# Binder variants against a DsrE family protein

The target is a DsrE family protein from Candidatus Manganitrophaceae bacterium.

Target sequence: MKIGILMSTGPEHQNGHTVFALTEAFLATSHEVHLFLMDDGIFHIVKKNKIGIVAKLEKLLSKQMCVSICTQSAEKRGISESETLSGVQWLSQHTLARIVADSDRFLSFGT

Starting binder: SNEYKEEFKEILKKILDHFPEDSDPYKILKQVFDEIIKQLDSGIGSVQHLINIVRQILEFLREEGEETGEFSKEDQDFLKSRDNALIKLKEKAQ

A model of the two together, with the target as the first chain:
């Protein structure tokens, strides 16, 4: 079963802890997870952020998990690909609609 | 206040206790509810925000259980009753 997760809040927000806990549980219960980050959510995968969620996300990328970020959100915030974790896909907001359509279930975490 | 936090925890406990400990719903709920309780006890974030997260997780479980056929009508009704309890708690906490 494929699960899409949208997170639009940054590392300072409590959502990151909840999304990480959910993702671990989904992967442990034989689900595939696609995490899409937009707006401030892109800061979760900026390498210089030394918040524990960034390190945890890097470990999950070696499993059955896909992470994508909104290119427009990153460009608006001045974040380049060299500043982000390796293996992260840079996609448009149009791709979010495709992730939703291709997912069996979809969860959203905003403000 | 602490009264609404304790009522919220009691709702979470009832939801978790409904499922067998070796079931996938239990494993998902246990890991997430432990995190939510940590956030609730630390005072970070709002009770209303955490209630909304739990309601989204309950909807996920209802939809997955219906699609897979793993949930009985009684399971569906139980999850809906807990969602209604969360709605009422959210209204009281406003």
């Amino acid at each position: 079963m494929k699960i899409g997760i949208l997170m639009s809040t940054g590392p300072e927000h409590q959502n990151g802890h909840t999304v990480f806990a959910l993702t671990e549980a989904f992967l442990a219960t034989s689900h595939e997870v696609h995490l899409f980050l937009m707006d401030d959510g892109i800061f979760h995968i900026v390498k210089k952020n030394k918040i524990g969620i960034v390190a945890k996300l890097e470990k999950l990328l070696s499993k059955q998990m896909c992470v994508s970020i909104c290119t427009q959100s990153a460009e608006k915030r001045g974040i380049s690909e060299s500043e982000t974790l390796s293996g992260v896909q840079w996609l448009s907001q149009h791709t979010l609609a495709r992730i939703v359509a291709d997912s069996d279930r979809f969860l959203s975490f905003g403000t | 206040s602490n009264e609404y936090k304790e009522e919220f925890k009691e709702i979470l406990k009832k939801i978790l206790d409904h499922f067998p400990e070796d079931s996938d719903p239990y494993k998902i709920l246990k890991q997430v509810f432990d995190e939510i309780i940590k956030q609730l006890d630390s005072g970070i974030g709002s009770v209303q925000h955490l209630i909304n997260i739990v309601r989204q997780i309950l909807e996920f479980l209802r939809e997955e259980g219906e699609e897979t056929g793993e949930f009985s009508k009684e399971d569906q009704d139980f999850l809906k009753s807990r969602d209604n309890a969360l709605i009422k708690l959210k209204e009281k906490a406003q």

Nothing here has been assayed; every structure and every effect on binding is a model's prediction.

Variant 1. K73Q replaces a lysine in binder helix 4 that has no lasting contact with the target. Predicted affinity is about the same as that of the starting binder, which remains the working design. Gln73 also stays off the interface, which probably explains why losing the charge matters little.

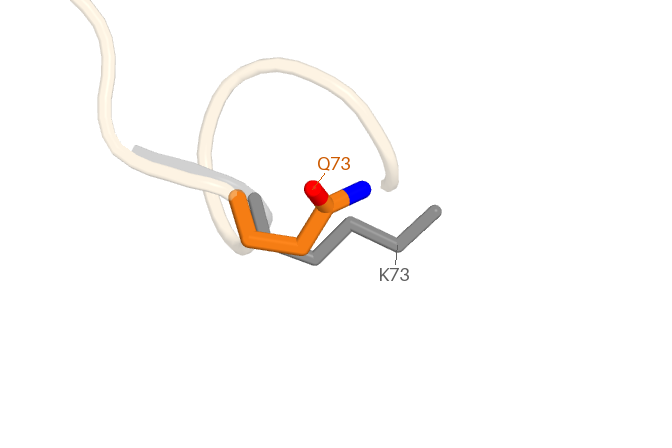
K73Q, with no target residue near enough to draw; close-ups show the old side chain in gray, the new one in orange and target residues in blue. Here and below, any dashes link polar atoms that lie close in one sampled model; a bond that most other predictions lack is treated as absent in the text.

Variant 2. I57V shortens a helix 3 side chain that makes no steady target contact. The model returns a loss in affinity, and Ile57 stays. Val57 only grazes the target's Leu22. The contacts do not explain the loss, though the missing methyl group may help support the helix.

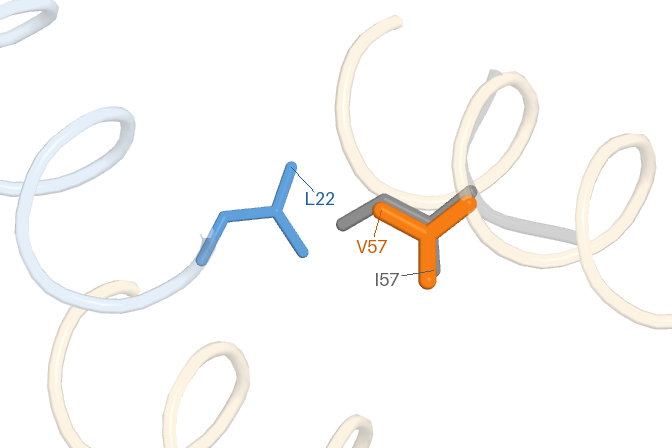
I57V with target Leu22.

Variant 3. P25A+I36L changes two helix 2 residues, neither in regular contact with the target. The pair improves predicted binding and becomes the working design. Binder Ala25 remains off the interface, while Leu36 brushes the target's Thr18. Alanine and leucine generally suit helices better than proline and isoleucine, so a steadier helix is plausible, but neither mutation can be credited alone.

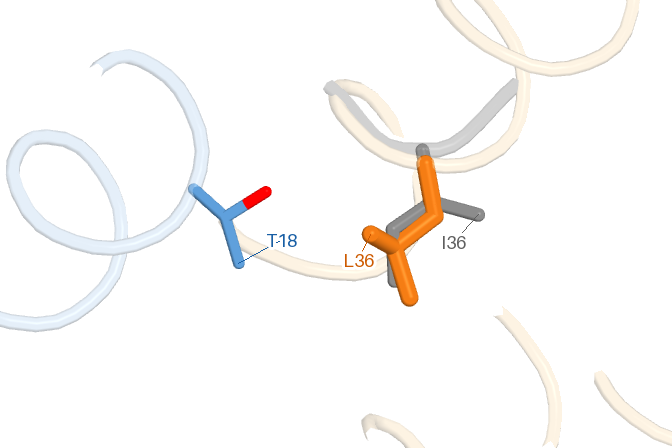
I36L with target Thr18.

Variant 4. G45R+E63F replaces a loop glycine whose backbone hydrogen-bonds to target Gln14, and a helix 3 glutamate that holds target Arg105 through packing, a backbone hydrogen bond and a salt bridge. Predicted affinity falls sharply, and the pair is dropped. Arg45 hydrogen-bonds to the target's His13 and lies against Gln14, while Phe63 packs against its Met1, Asp104 and Arg105. The original polar bonds are gone, however, and binder His49 loses hold of target Gln14 and Asn15. The new contacts apparently cannot compensate.

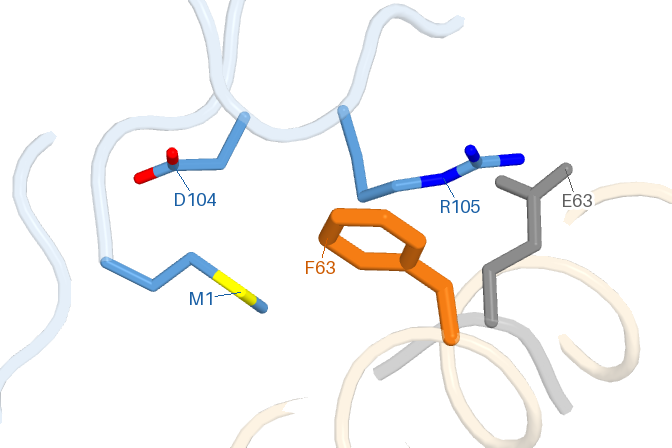
E63F with target Met1, Asp104 and Arg105.

Variant 5. I28V+E67D shortens Ile28 in helix 2, which rests on the target's Ala25 and Phe26, and Glu67 in helix 3, which forms a salt bridge with target Arg105 near the like-charged Asp104. The modelled outcome is a steep decline in binding, so neither mutation is kept. Val28 and Asp67 retain the packing and the salt bridge, but binder Gln39 and Ile44 stop packing on target Gln14, and binder Glu64 on target His31. Shorter side chains may shift how the whole binder sits.

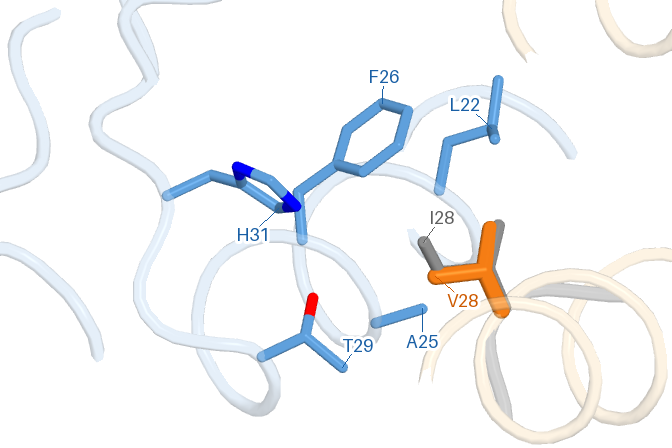
I28V with target Leu22, Ala25, Phe26, Thr29 and His31.

Variant 6. L36P+E63R alters the leucine that brushes target Thr18 and the glutamate paired with target Arg105. Expected affinity is far below that of the working design, which stands. The model cannot place this variant reliably. Proline could break helix 2, and an arginine could repel Arg105; either might be enough.

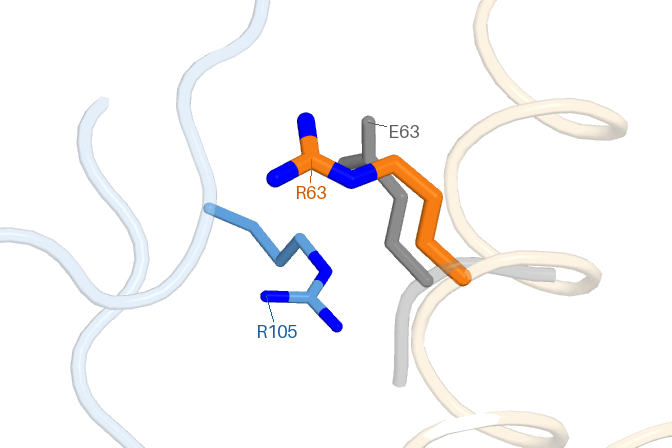
E63R with target Arg105.

Variant 7. I44Y+Q56V replaces loop residue Ile44, which leans on target Gln14, and helix 3 residue Gln56, which hydrogen-bonds to the backbone of target Ser108. The prediction is a large loss in affinity, and the variant is set aside. Tyr44 still meets Gln14, but binder Gln39 loses its packing and backbone bond there. Val56 has only slight contact with target Leu107 and cannot replace the Ser108 bond. Either site could be responsible.

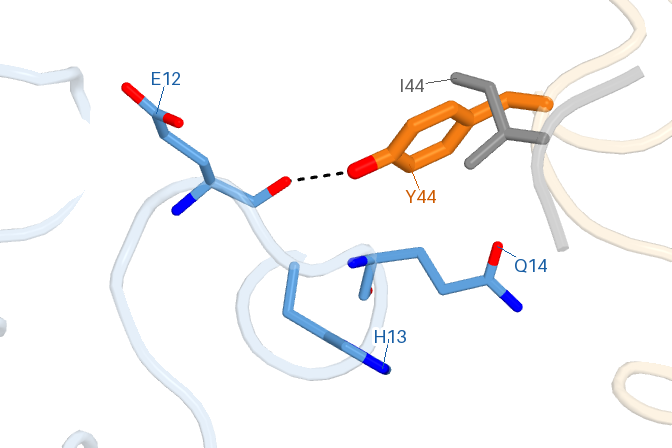
I44Y with target Glu12, His13 and Gln14.

Variant 8. Q56L changes only the glutamine bonded to the target's Ser108 backbone. It greatly weakens predicted binding, so Gln56 stays. Leu56 packs against target Leu107, while the binder's Gln39 and Glu64 lose some packing elsewhere. Ser108 lies in a strand, and its backbone likely needs a polar partner that neither leucine nor valine can supply.

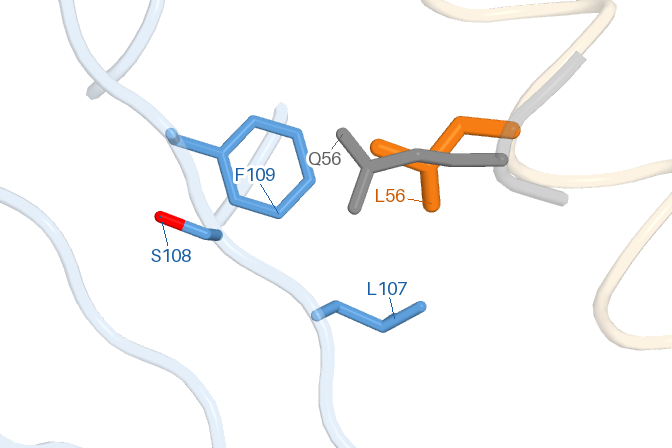
Q56L with target Leu107, Ser108 and Phe109.

Variant 9. F60W enlarges the helix 3 ring that sits against the target's Ile3, Phe26 and Arg105. Computed affinity decreases greatly, and Phe60 is retained. Trp60 touches the same residues, and binder Ile28 even gains contact with target Thr29, so the contacts alone give no explanation. The larger ring may fit poorly in a space suited to phenylalanine.

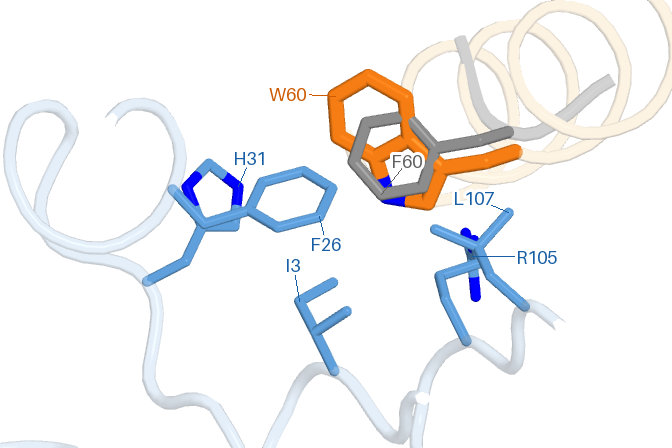
F60W with target Ile3, Phe26, His31, Arg105 and Leu107.

Variant 10. E35A+I44F removes a helix 2 glutamate lying against target His17 and Ala21, and puts a ring in place of the isoleucine beside target Gln14. The result is a severe decline in predicted binding, and the pair is discarded. No dependable bound structure emerges. Alanine may leave a gap or phenylalanine may crowd the loop; both aromatics tried at position 44 come with a second mutation, so their role is uncertain.

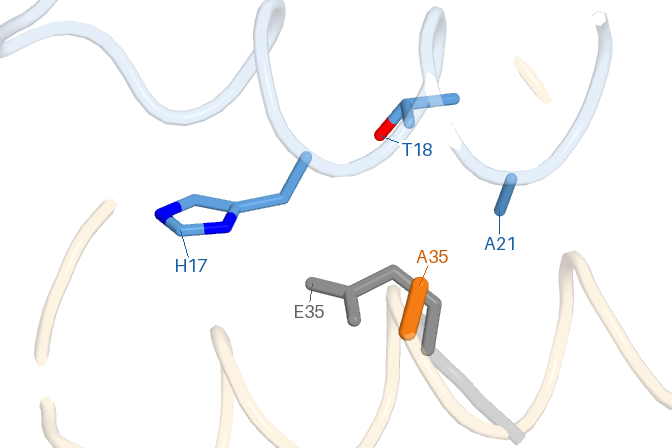
E35A with target His17, Thr18 and Ala21.

Variant 11. H49T replaces a helix 3 histidine that packs on target Gln14 and hydrogen-bonds to Asn15. Predicted affinity is much lower than that of the working design, and His49 stays. Thr49 scarcely reaches Gln14, and the Asn15 bond disappears. Polarity alone seems insufficient without the histidine's reach and flat ring.

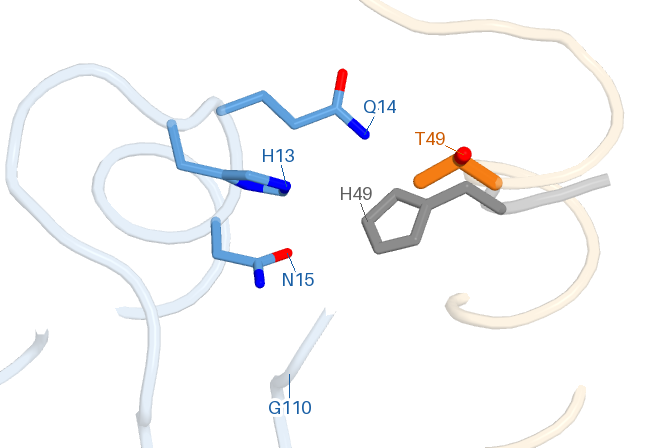
H49T with target His13, Gln14, Asn15 and Gly110.

Variant 12. K27I swaps a helix 2 lysine that rests on target Thr29. The model gives a gain in affinity, and this becomes the working design. Ile27 packs on the same threonine. A compact hydrophobic side chain may suit its methyl group better than a flexible, charged one does.

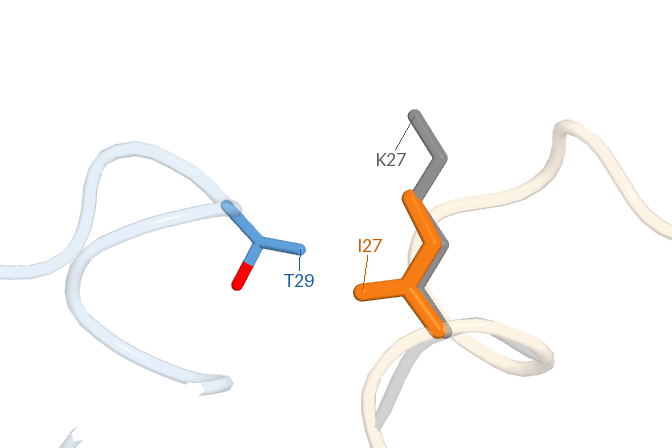
K27I with target Thr29.

Variant 13. H49V+E64K replaces the histidine bonded to target Gln14 and Asn15, and reverses the charge of helix 3 residue Glu64, which packs on target Met1 and His31 and hydrogen-bonds to the latter. The pair weakens predicted binding drastically and is not kept. Its position on the target is unresolved. Valine probably lacks the reach, as threonine does, and lysine brings positive charge near target Arg105, but their effects cannot be separated.

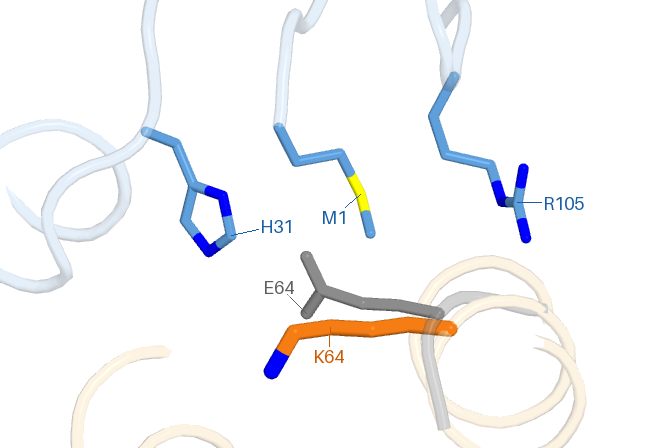
E64K with target Met1, His31 and Arg105.

Variant 14. V32G+Q76L removes the helix 2 side chain that packs on target Leu22 and changes a helix 4 glutamine away from the interface. Predicted affinity increases, and both mutations enter the working design. Gly32 makes only faint contact with Leu22, and Leu76 has no steady target contact, so the contacts do not account for the gain. Glycine might let the helix settle closer, or leucine might stabilize the binder's fold.

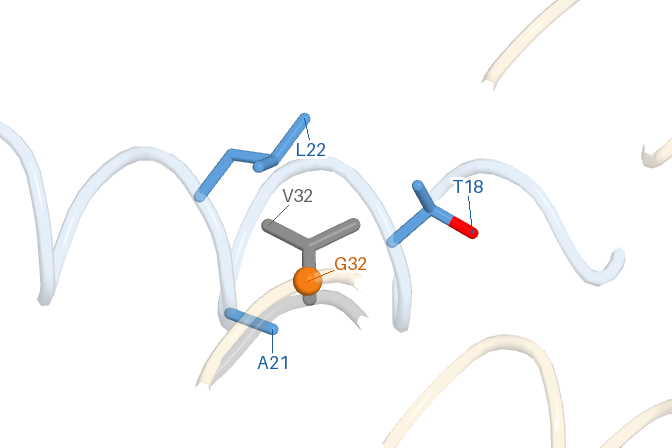
V32G with target Thr18, Ala21 and Leu22.

Variant 15. Q31K+F71L changes Gln31 in helix 2, which packs on the target's Ala21 and Ala25 and hydrogen-bonds to its Glu24, along with a loop phenylalanine outside the interface. Modelled binding is essentially unchanged, and the working design stands. Lys31 keeps the packing and forms a salt bridge with Glu24, while Leu71 stays clear of the target. Binder Gln39 and Gly45 lose hydrogen bonds to target Gln14, which may offset the new charge pair.

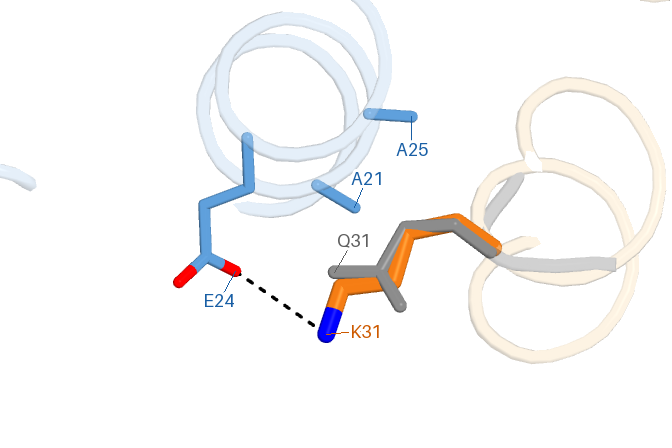
Q31K with target Ala21, Glu24 and Ala25.

Variant 16. Q31D+Q39S shortens two helix 2 glutamines: Gln31, bonded to target Glu24, and Gln39, bonded to target Gln14 and Thr18. Expected affinity is lower than that of the working design, so both glutamines stay. Asp31 only skims target Ala21 and brings a like charge toward Glu24. Ser39 still hydrogen-bonds to Gln14 but loses the bonds to its backbone and to Thr18. Lost reach at either position could explain the decline.

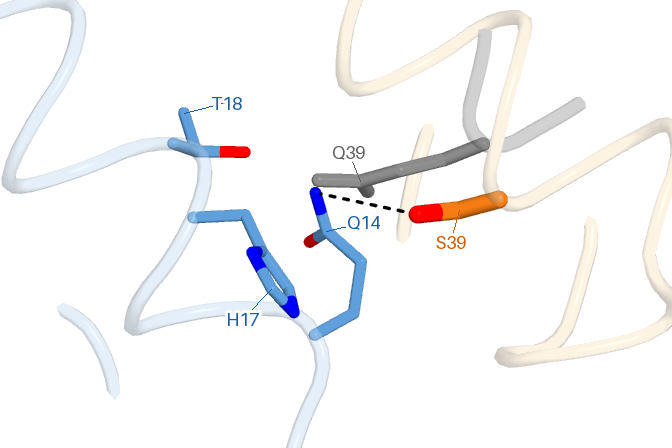
Q39S with target Gln14, His17 and Thr18.

Variant 17. F60R replaces the ring that packs against target Ile3, Phe26 and Arg105. The computed result is a heavy loss in affinity, and Phe60 stays. The model finds no convincing bound arrangement. Arginine would put a charge into a largely hydrophobic site beside another arginine. Taken with F60W, this suggests that both size and chemistry matter here.

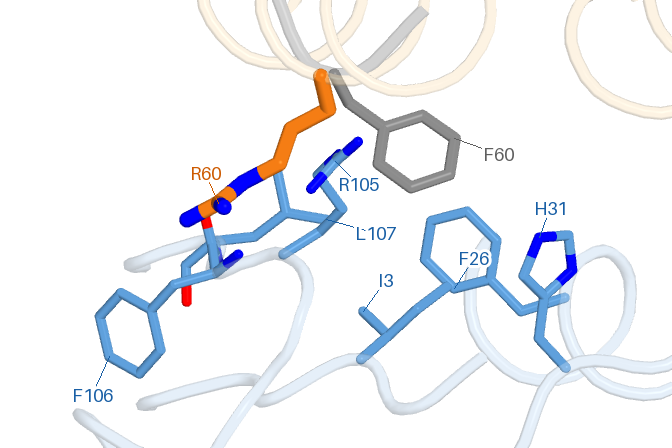
F60R laid onto the earlier design's pose, with target Ile3, Phe26, His31, Arg105, Phe106 and Leu107.

The best design overall is variant 14, carrying P25A+K27I+V32G+I36L+Q76L. It is predicted to bind far better than the starting binder, and its interface is modelled with confidence.

Final binder: SNEYKEEFKEILKKILDHFPEDSDAYIILKQGFDELIKQLDSGIGSVQHLINIVRQILEFLREEGEETGEFSKEDLDFLKSRDNALIKLKEKAQ

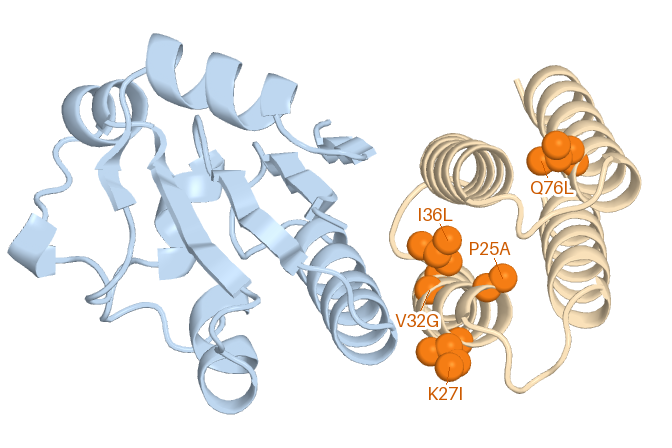
The whole final complex, with the target in pale blue, the binder in pale orange and side chains that differ from the start as orange spheres.

The predictions favor a binder that meets this target with helices 2 and 3 and the loop between them. The clearest preferences are in helix 3: Phe60 against target Ile3, Phe26 and Arg105; Gln56 bonded to the target's Ser108 backbone; and His49 reaching target Gln14 and Asn15. Binder Ile57, which packs on target Leu22 in the final design, is preferred to valine, and binder Ile53, never varied, covers target Thr18 and Phe109. Glutamates at binder positions 63, 64 and 67 suit the patch around target Arg105 and His31, though the evidence comes only from paired mutations.

On helix 2, the predictions favor hydrophobic Ile27 against target Thr29. Paired mutations also suggest keeping Ile28 against target Phe26, Glu35 against target His17 and Ala21, and a long glutamine or lysine at position 31 facing target Glu24. The same holds for binder Gln39, Ile44 and Gly45, which gather around target Gln14. Small Gly32 is accepted opposite target Leu22.

The predictions argue against trading the hydrogen bonds of the binder's Gln56 or His49 for hydrophobic or shorter side chains, and against a larger or charged residue at position 60. Less certainly, they disfavor positive charge near target Arg105, negative charge near target Glu24, and proline in the middle of binder helix 2.